The binder covered a largely hydrophobic surface of Maturase K from Rotaria, where short helices and loops lie beside a set of strands, with charged side chains around the rim. All structures and outcomes here were computed rather than measured, with each effect taken from a comparison of predicted interfaces.

Target: MMYWCDIDSIIPTTEYKLPLPSLVDEIKLDCYLFITYHDLFTKRLADLQQDLNKIKLYLRFKDNFSTYHSFLYSKRFSCASYLVSYTDNNEEIEYAKIIVFYLYENVWYSFIQQYKRAAVKLSDYLDIPDQLKKTVDLFYPICIVSDDFVALPVSKIISKCISVQFQNYECISERRVNYEHD

Starting binder: MRSRRRRFRRELREVARHLSGGEFEEAIRRIIRRFRSLFAGADPAATHLVLQNLVADIKEVIRYS

Backbone model:
């Protein structure tokens, strides 16, 4: 039944059944969207000893409150929402472009292209009071996309980000707040 | 995620205690002007969103006196 006619299936005043997280919009390994990345991805799976025959690729990840888009998803649609912050193996906050999502042995992964911090700081340009420089530069880093691609469990993704470009750099900011819109 | 944003605001409040209200407002105006100049060639929507985030984060530590 597509209609919300049953009171037990409707949101109660004290309890609501949240949507379960999932990978969505499956694509095949031979999909034209993925052709550029196929060899690189295959090499990284081999480094992880992951069997390519057990891989399922997806364009999006829906968690409880957010939908995360891959770069390949943005190629089909003109919205760019593939930039994220994540926790690396050293518990440091880093940034990445999500290329595609994948499922392997019941674990959800993202195949990401990492950013690295540039030598310049936002405070070098904005005449920020000395007392604010460290904090502003920590949360609004100037970055460059790298040629480093890795597999990242989706559980390590922290937040969606936006960026603004100047020269060969991007200033990256975590996207503000609780938006669930695509 | 939300704790990072709260930590950012907390750290700004500690710093803002050492600035006068007028000095802080003037710093905000300078930051806005320079940000717009630096990113003048960038996508305007992205520029607006990042600037709005930066200004909102800084202003959340300001109390109106």
């Amino acid at each position: 039944m597509m209609y919300w006619c049953d009171i037990d299936s409707i949101i109660p005043t004290t309890e609501y059944k949240l949507p379960l997280p999932s990978l969505v919009d499956e694509i095949k390994l031979d999909c034209y969207l993925f052709i550029t990345y196929h060899d690189l991805f295959t090499k990284r799976l081999a480094d992880l000893q992951q069997d390519l025959n057990k891989i399922k690729l997806y364009l999006r990840f829906k968690d409880n409150f957010s939908t995360y888009h891959s770069f390949l998803y943005s190629k089909r649609f003109s919205c760019a929402s593939y930039l994220v912050s994540y926790t690396d193996n050293n518990e440091e906050i880093e940034y990445a472009k999500i290329i595609v999502f994948y499922l392997y042995e019941n674990v959800w992964y993202s195949f990401i292209q990492q950013y690295k911090r540039a030598a310049v700081k936002l405070s070098d340009y904005l005449d920020i009071p000395d007392q604010l420089k460290k904090t502003v530069d920590l949360f609004y880093p100037i970055c460059i996309v790298s040629d480093d691609f890795v597999a990242l469990p989706v559980s390590k993704i922290i937040s969606k980000c936006i960026s603004v470009q100047f020269q060969n750099y991007e200033c990256i900011s975590e996207r503000r707040v609780n938006y669930e819109h695509d | 995620m939300r704790s990072r944003r709260r930590r950012f605001r907390r750290e700004l409040r500690e710093v803002a205690r050492h600035l006068s209200g007028g000095e802080f407002e003037e710093a905000i105006r300078r930051i806005i002007r320079r940000f717009r100049s630096l990113f003048a060639g960038a996508d305007p929507a992205a520029t607006h969103l990042v600037l709005q985030n930066l200004v909102a984060d800084i202003k959340e530590v300001i109390r109106y006196s």

The binder was a 65-residue, three-helix miniprotein. Below, residues numbered up to 65 are the binder's, and all higher numbers are the target's. Each variant was built on the best design so far and compared with it.

The first variant combined V15L and N53I. V15 lay against Q131 and L132, while N53 touched Y140 and R176 and hydrogen-bonded to Y140, S173 and the E174 backbone. It scored far below the starting design. L15 kept valine's partners, but I53 touched only I162. Isoleucine has no polar side-chain atoms, so the lost hydrogen bonds were the likelier cause.

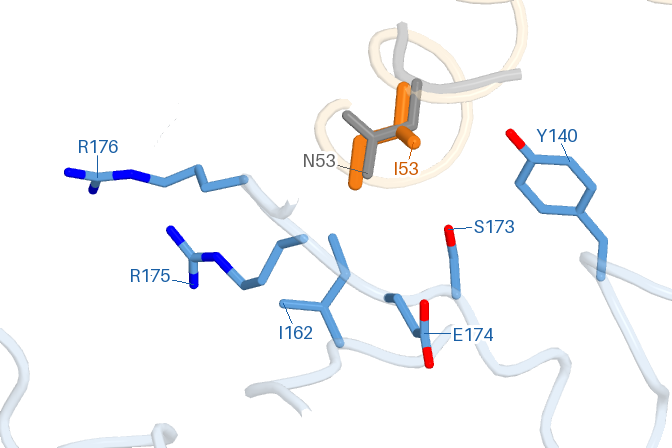
N53I near target Y140, I162, S173 and E174, with the old side chain gray, the new one orange and target residues blue. Each close-up shows one of several predicted models, with close polar atoms joined by dashes; the description keeps to bonds found in a majority of the models.

Next came L38F and A42G. L38, in the second helix, rested on Y125 and F166, and A42, in the following loop, grazed V164 and Q165. The calculation strongly disfavored the pair. F38 kept Y125 but traded F166 for I142, and G42 remained marginal. The ring may have fitted leucine's site poorly, or glycine may have loosened the loop.

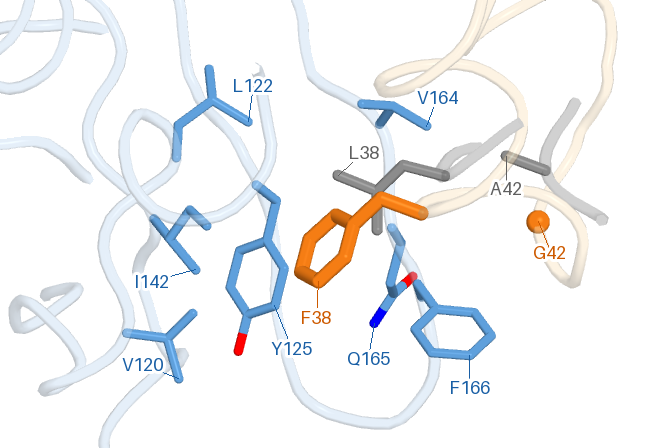
L38F and A42G with target Y125, I142, V164, Q165 and F166.

L54F and D57F put two aromatic rings on the third helix. L54 had contacted V136 and Y140, and D57 had made a hydrogen bond to Y140 and a salt bridge to R176. This variant came out behind in the prediction. F54 kept its backbone hydrogen bond to Y140 but lost V136, while F57 lay against T135, V136 and Y140. The added hydrophobic contact apparently did not repay the loss of aspartate's polar bonds and leucine's fit.

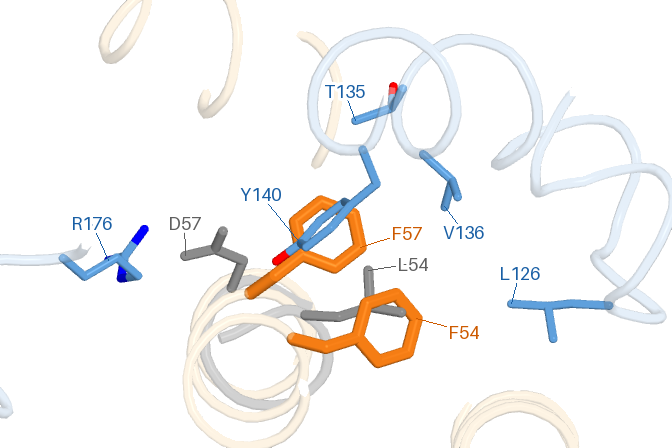
L54F and D57F with target T135, V136, Y140 and R176.

F39W was paired with L49V. F39 sat among L122, V164, Q165, F166 and C171, and L49 touched I162. The result scored far below the starting design, and the binder could not be placed reliably. Tryptophan may have been too large for that pocket, though without a trustworthy structure the shortening at 49 was also a suspect.

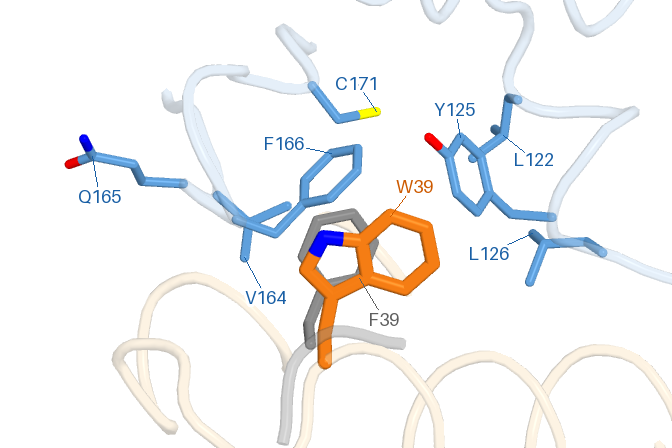
F39W with target L122, V164, Q165, F166 and C171.

F8L and R34S both reduced a side chain. F8, in the first helix, touched T135, F139 and Y140, and R34, in the second, lay along L126 and D127. The calculation favored this variant, and both swaps were carried forward. L8 kept T135 and F139, while S34 kept arginine's partners and added a hydrogen bond to the D127 backbone. A short polar group plausibly suited that exposed backbone better than a long, flexible one, although either swap could have supplied the gain.

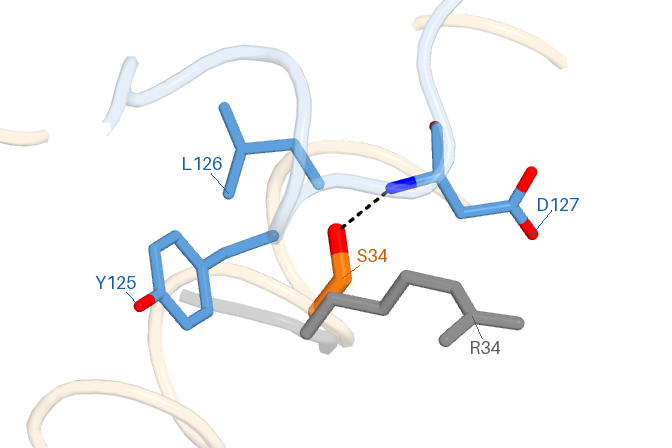
R34S with target Y125, L126 and D127.

L12F and V50A followed. L12 touched T135, and V50 nestled among Y140, I162, V164 and S173. The variant scored about level with the best design so far, and neither swap was kept. F12 reached L132 as well as T135, whereas A50 only brushed valine's partners, and N53 lost its bond to S173. A gain and a loss may have cancelled, or neither mattered much.

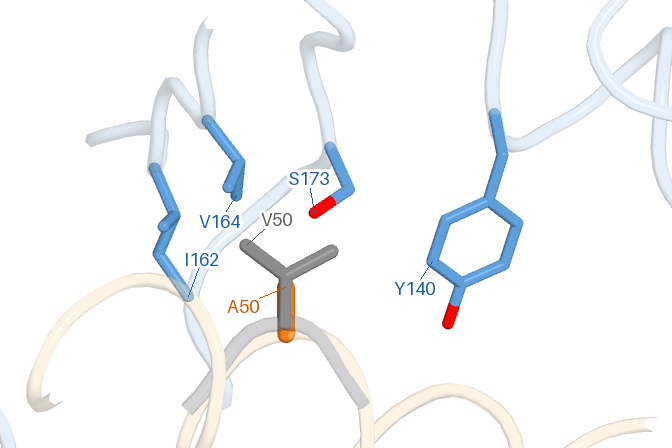
V50A with target Y140, I162, V164 and S173.

Another variant joined R30E to L54W. R30 formed a salt bridge with D127, and L54 sat against V136 and Y140. It came out far behind in the prediction. E30 touched D127 and I128, placing an acid beside an acid. W54 still met V136 and Y140, but its backbone hydrogen bond was gone, as was the one from S34 to D127. Charge repulsion and excess bulk were both reasonable explanations.

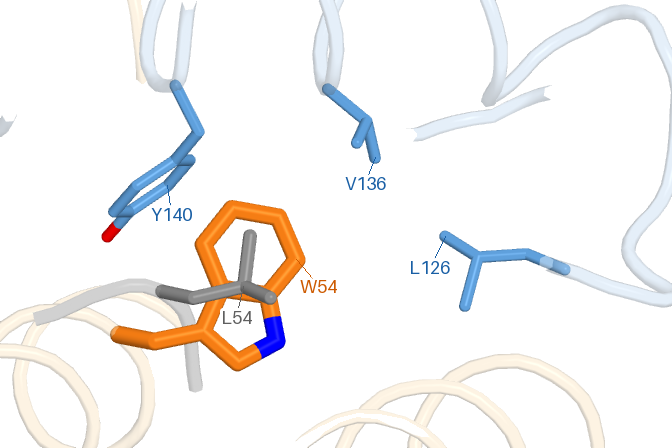
L54W with target L126, V136 and Y140.

I31D and N53D introduced two aspartates, one where isoleucine contacted I128 and one where asparagine bonded to Y140, S173 and E174. The calculation disfavored them heavily and produced no dependable arrangement of the complex. Charge at the hydrophobic I128 contact was probably costly. Aspartate also resembles asparagine in shape but lacks the amide that can donate a hydrogen bond to a backbone carbonyl.

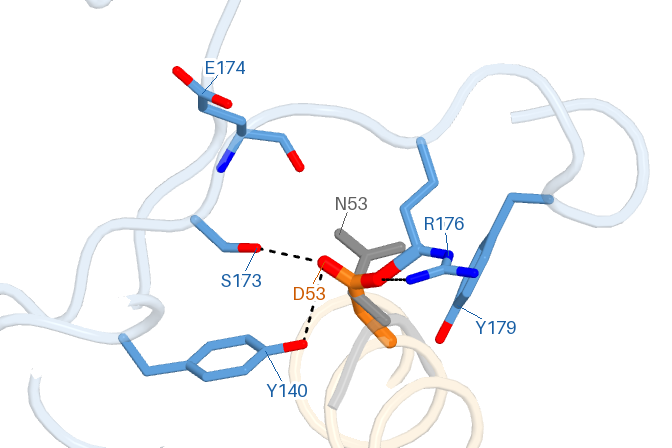
N53D with target Y140, S173, E174 and R176.

T47W was tried with N53L. T47 only skimmed V164, and N53 still had its hydrogen-bond network. The pair scored far below the best design so far. W47 made fuller contact with V164, and L53 bonded through its backbone to Y140 and R176, but the links to S173 and E174 disappeared. Every replacement of N53 had now accompanied a large drop, which suggested a need for its amide, though none was tested alone.

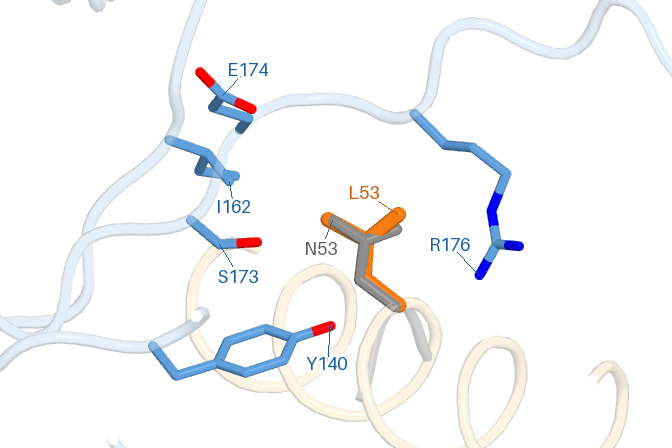
N53L with target Y140, S173, E174 and R176.

F39M and Q52E changed the phenylalanine in the pocket between L122 and F166, along with a glutamine that had no lasting target contact. The prediction put this variant neither ahead nor behind, so it was not adopted. M39 retained only V164 and F166, and E52 stayed clear of the target. F35 picked up L122 and A46 picked up V164, so neighbors may have compensated for the slimmer, flexible methionine.

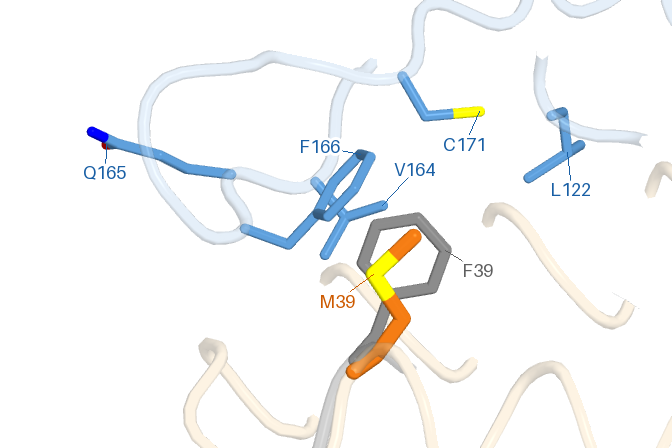
F39M with target L122, V164, Q165, F166 and C171.

I31D was then combined with A56E. I31 rested against I128, while A56 had no consistent partner. The variant fell far behind in the prediction, with no reliable placement of the binder. The same had happened when I31D had a different companion, pointing to this swap as the probable cause: an acid there would remove hydrophobic contact and sit close to D127.

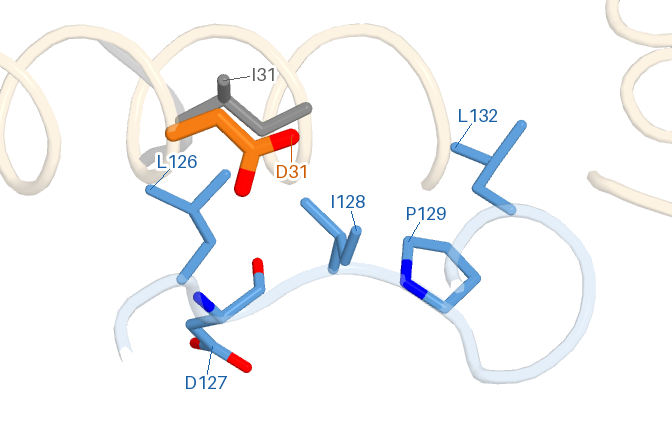
I31D with target L126, D127, I128, P129 and L132.

E11S and L12A altered neighbors in the first helix, where E11 grazed T135 and L12 lay against it. This variant scored above the best design so far, and both swaps joined F8L and R34S. S11 sat against T135 and hydrogen-bonded to it, while A12 made no steady contact. Elsewhere, R7 gained F139, E14 formed a salt bridge with K134, and D57 added contact with Y140, though L8 lost T135 and V15 lost L132. Smaller side chains may have let the helix settle differently, but their separate contributions were unknown.

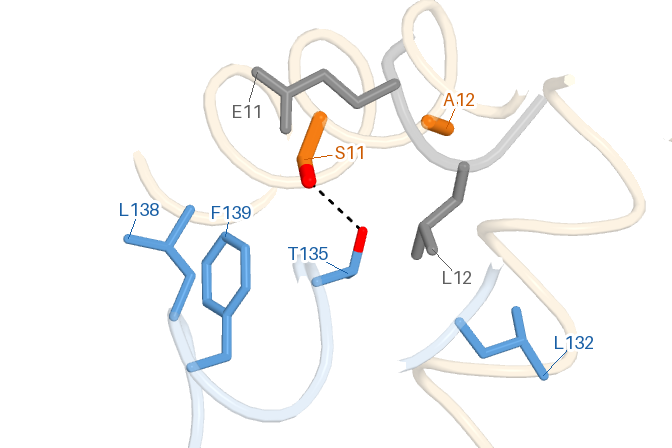
E11S and L12A with target L132, T135, L138 and F139.

L54Q and D57H replaced the leucine against V136 and Y140 and the aspartate bonded to Y140 and R176. The calculation disfavored the combination by a wide margin, leaving the binder's position uncertain. On chemical grounds, glutamine would bring polarity into a hydrophobic contact, and histidine could not supply the negative charge that paired with R176.

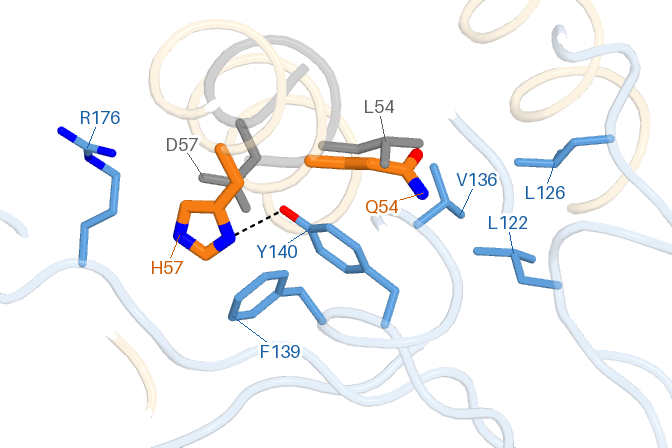
L54Q and D57H with target V136, F139, Y140 and R176.

V15Q and F35Y made two hydrophobic residues more polar. V15 touched Q131, and F35 touched L126. They scored far below the best design so far. The binder shifted, with Q15 only brushing Q131 and K134, Y35 only brushing L126 and V164, and R5 taking over R4's contacts with F139 and E174. The added polar groups may have been hard to accommodate where plain hydrocarbon had fitted.

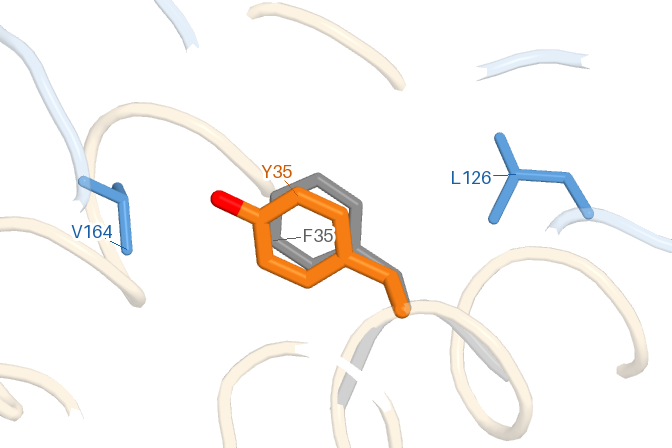
F35Y with target L126 and V164.

I31W and L49Y enlarged the side chains facing I128 and I162, respectively. The prediction placed this variant far behind. W31 reached I128, P129 and L132 and bonded to the D127 backbone, while Y49 touched I162 and R175 and bonded to the R176 backbone. However, the binder moved, losing the E14 salt bridge to K134 and A27's contact with P129. The rings probably gained local contacts at the expense of the overall fit.

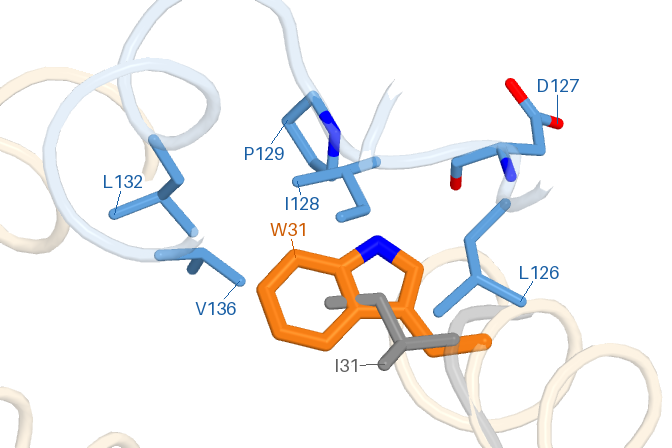
I31W with target D127, I128, P129 and L132.

A27L and A56Y replaced an alanine against P129 and another that just reached R176. The calculation disfavored them. L27 still met P129, and Y56 lay against R176, but the binder again shifted. The salt bridges from R4 to E174 and from E14 to K134 were lost, although R5 picked up E174. Extra bulk at the rim may have nudged the helices out of position.

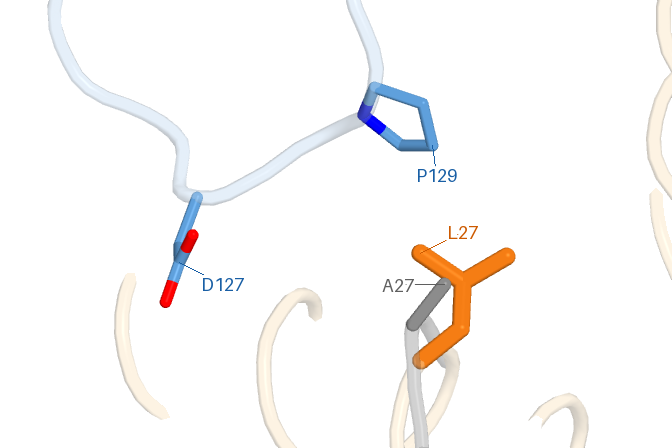
A27L with target D127 and P129.

R4H was combined with L8F, which restored the original phenylalanine. R4 touched F139 and formed a salt bridge with E174, and L8 touched F139. The variant scored below the best design so far. H4 kept both partners, with a hydrogen bond replacing the salt bridge. F8 spread across T135, V136, F139 and Y140, but E14 lost K134 and I58 lost V136. Weaker charge pairing could explain the drop, as could crowding by F8, which would agree with the earlier gain when F8L and R34S came in.

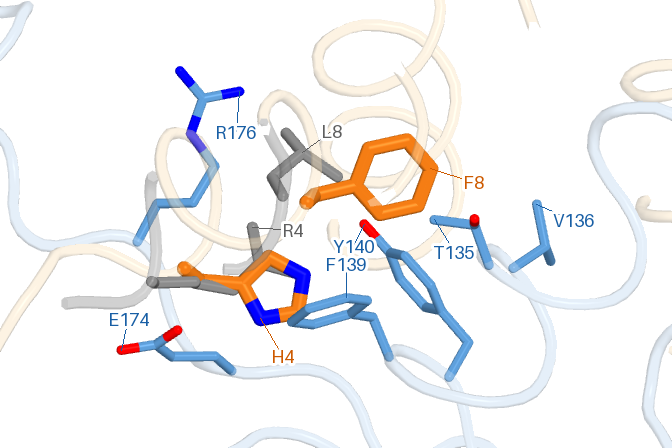
R4H and L8F with target T135, V136, F139, Y140 and E174.

F35L and F39Y changed the phenylalanine against L126 and the one among L122, V164, Q165, F166 and C171. This pair came out behind in the prediction. L35 touched both L122 and L126, while Y39 kept V164, F166 and C171 but lost L122 and Q165. Tyrosine's hydroxyl may have suited the mostly nonpolar pocket poorly, although the smaller residue at 35 could also have contributed.

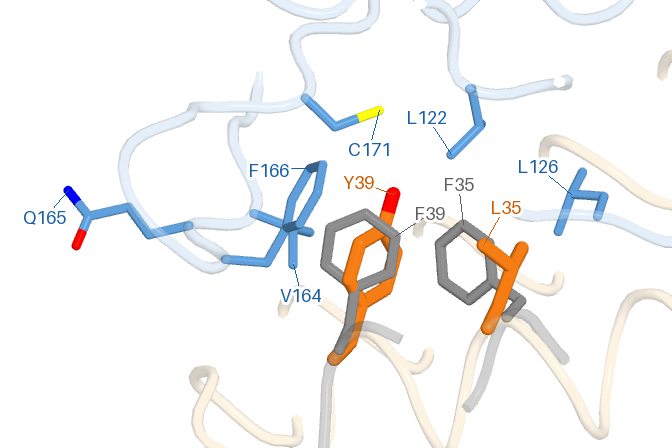
F35L and F39Y with target L122, L126, V164, F166 and C171.

The best design overall carried F8L, E11S, L12A and R34S. It scored far above the starting design, and its interface was predicted with confidence.

Final binder: MRSRRRRLRRSAREVARHLSGGEFEEAIRRIIRSFRSLFAGADPAATHLVLQNLVADIKEVIRYS

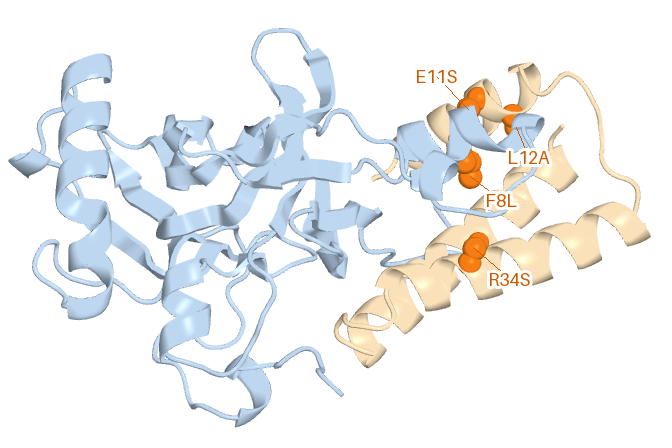
The final complex, with the target pale blue, the binder pale orange and side chains that differ from the start shown as orange spheres.

Because the swaps came in pairs, the preferences at single positions remained inferences. Across the hydrophobic part of the surface, the predictions favored nonpolar side chains of the original size: I31 against I128, F35 against L126, L38 against Y125 and F166, F39 in the pocket by V164 and F166, L49 against I162, and L54 against V136 and Y140. Methionine at 39 and alanine at 50 were tolerated in their pairings, without benefit.

Around Y140 and the nearby S173, E174 and R176, the predictions favored specific polar partners: an amide at 53, an acid at 57 and arginine at 4. Along the target's helix at T135 and its loop at D127, they favored smaller residues, with leucine at 8, alanine at 12, and serines at 11 and 34 that hydrogen-bonded to T135 and the D127 backbone. The changes to avoid, by these calculations, were acids near D127 and I128, loss of the polar groups at 53 and 57, polar groups at 35 and 54, and larger rings in sites already filled, even when they made new contacts.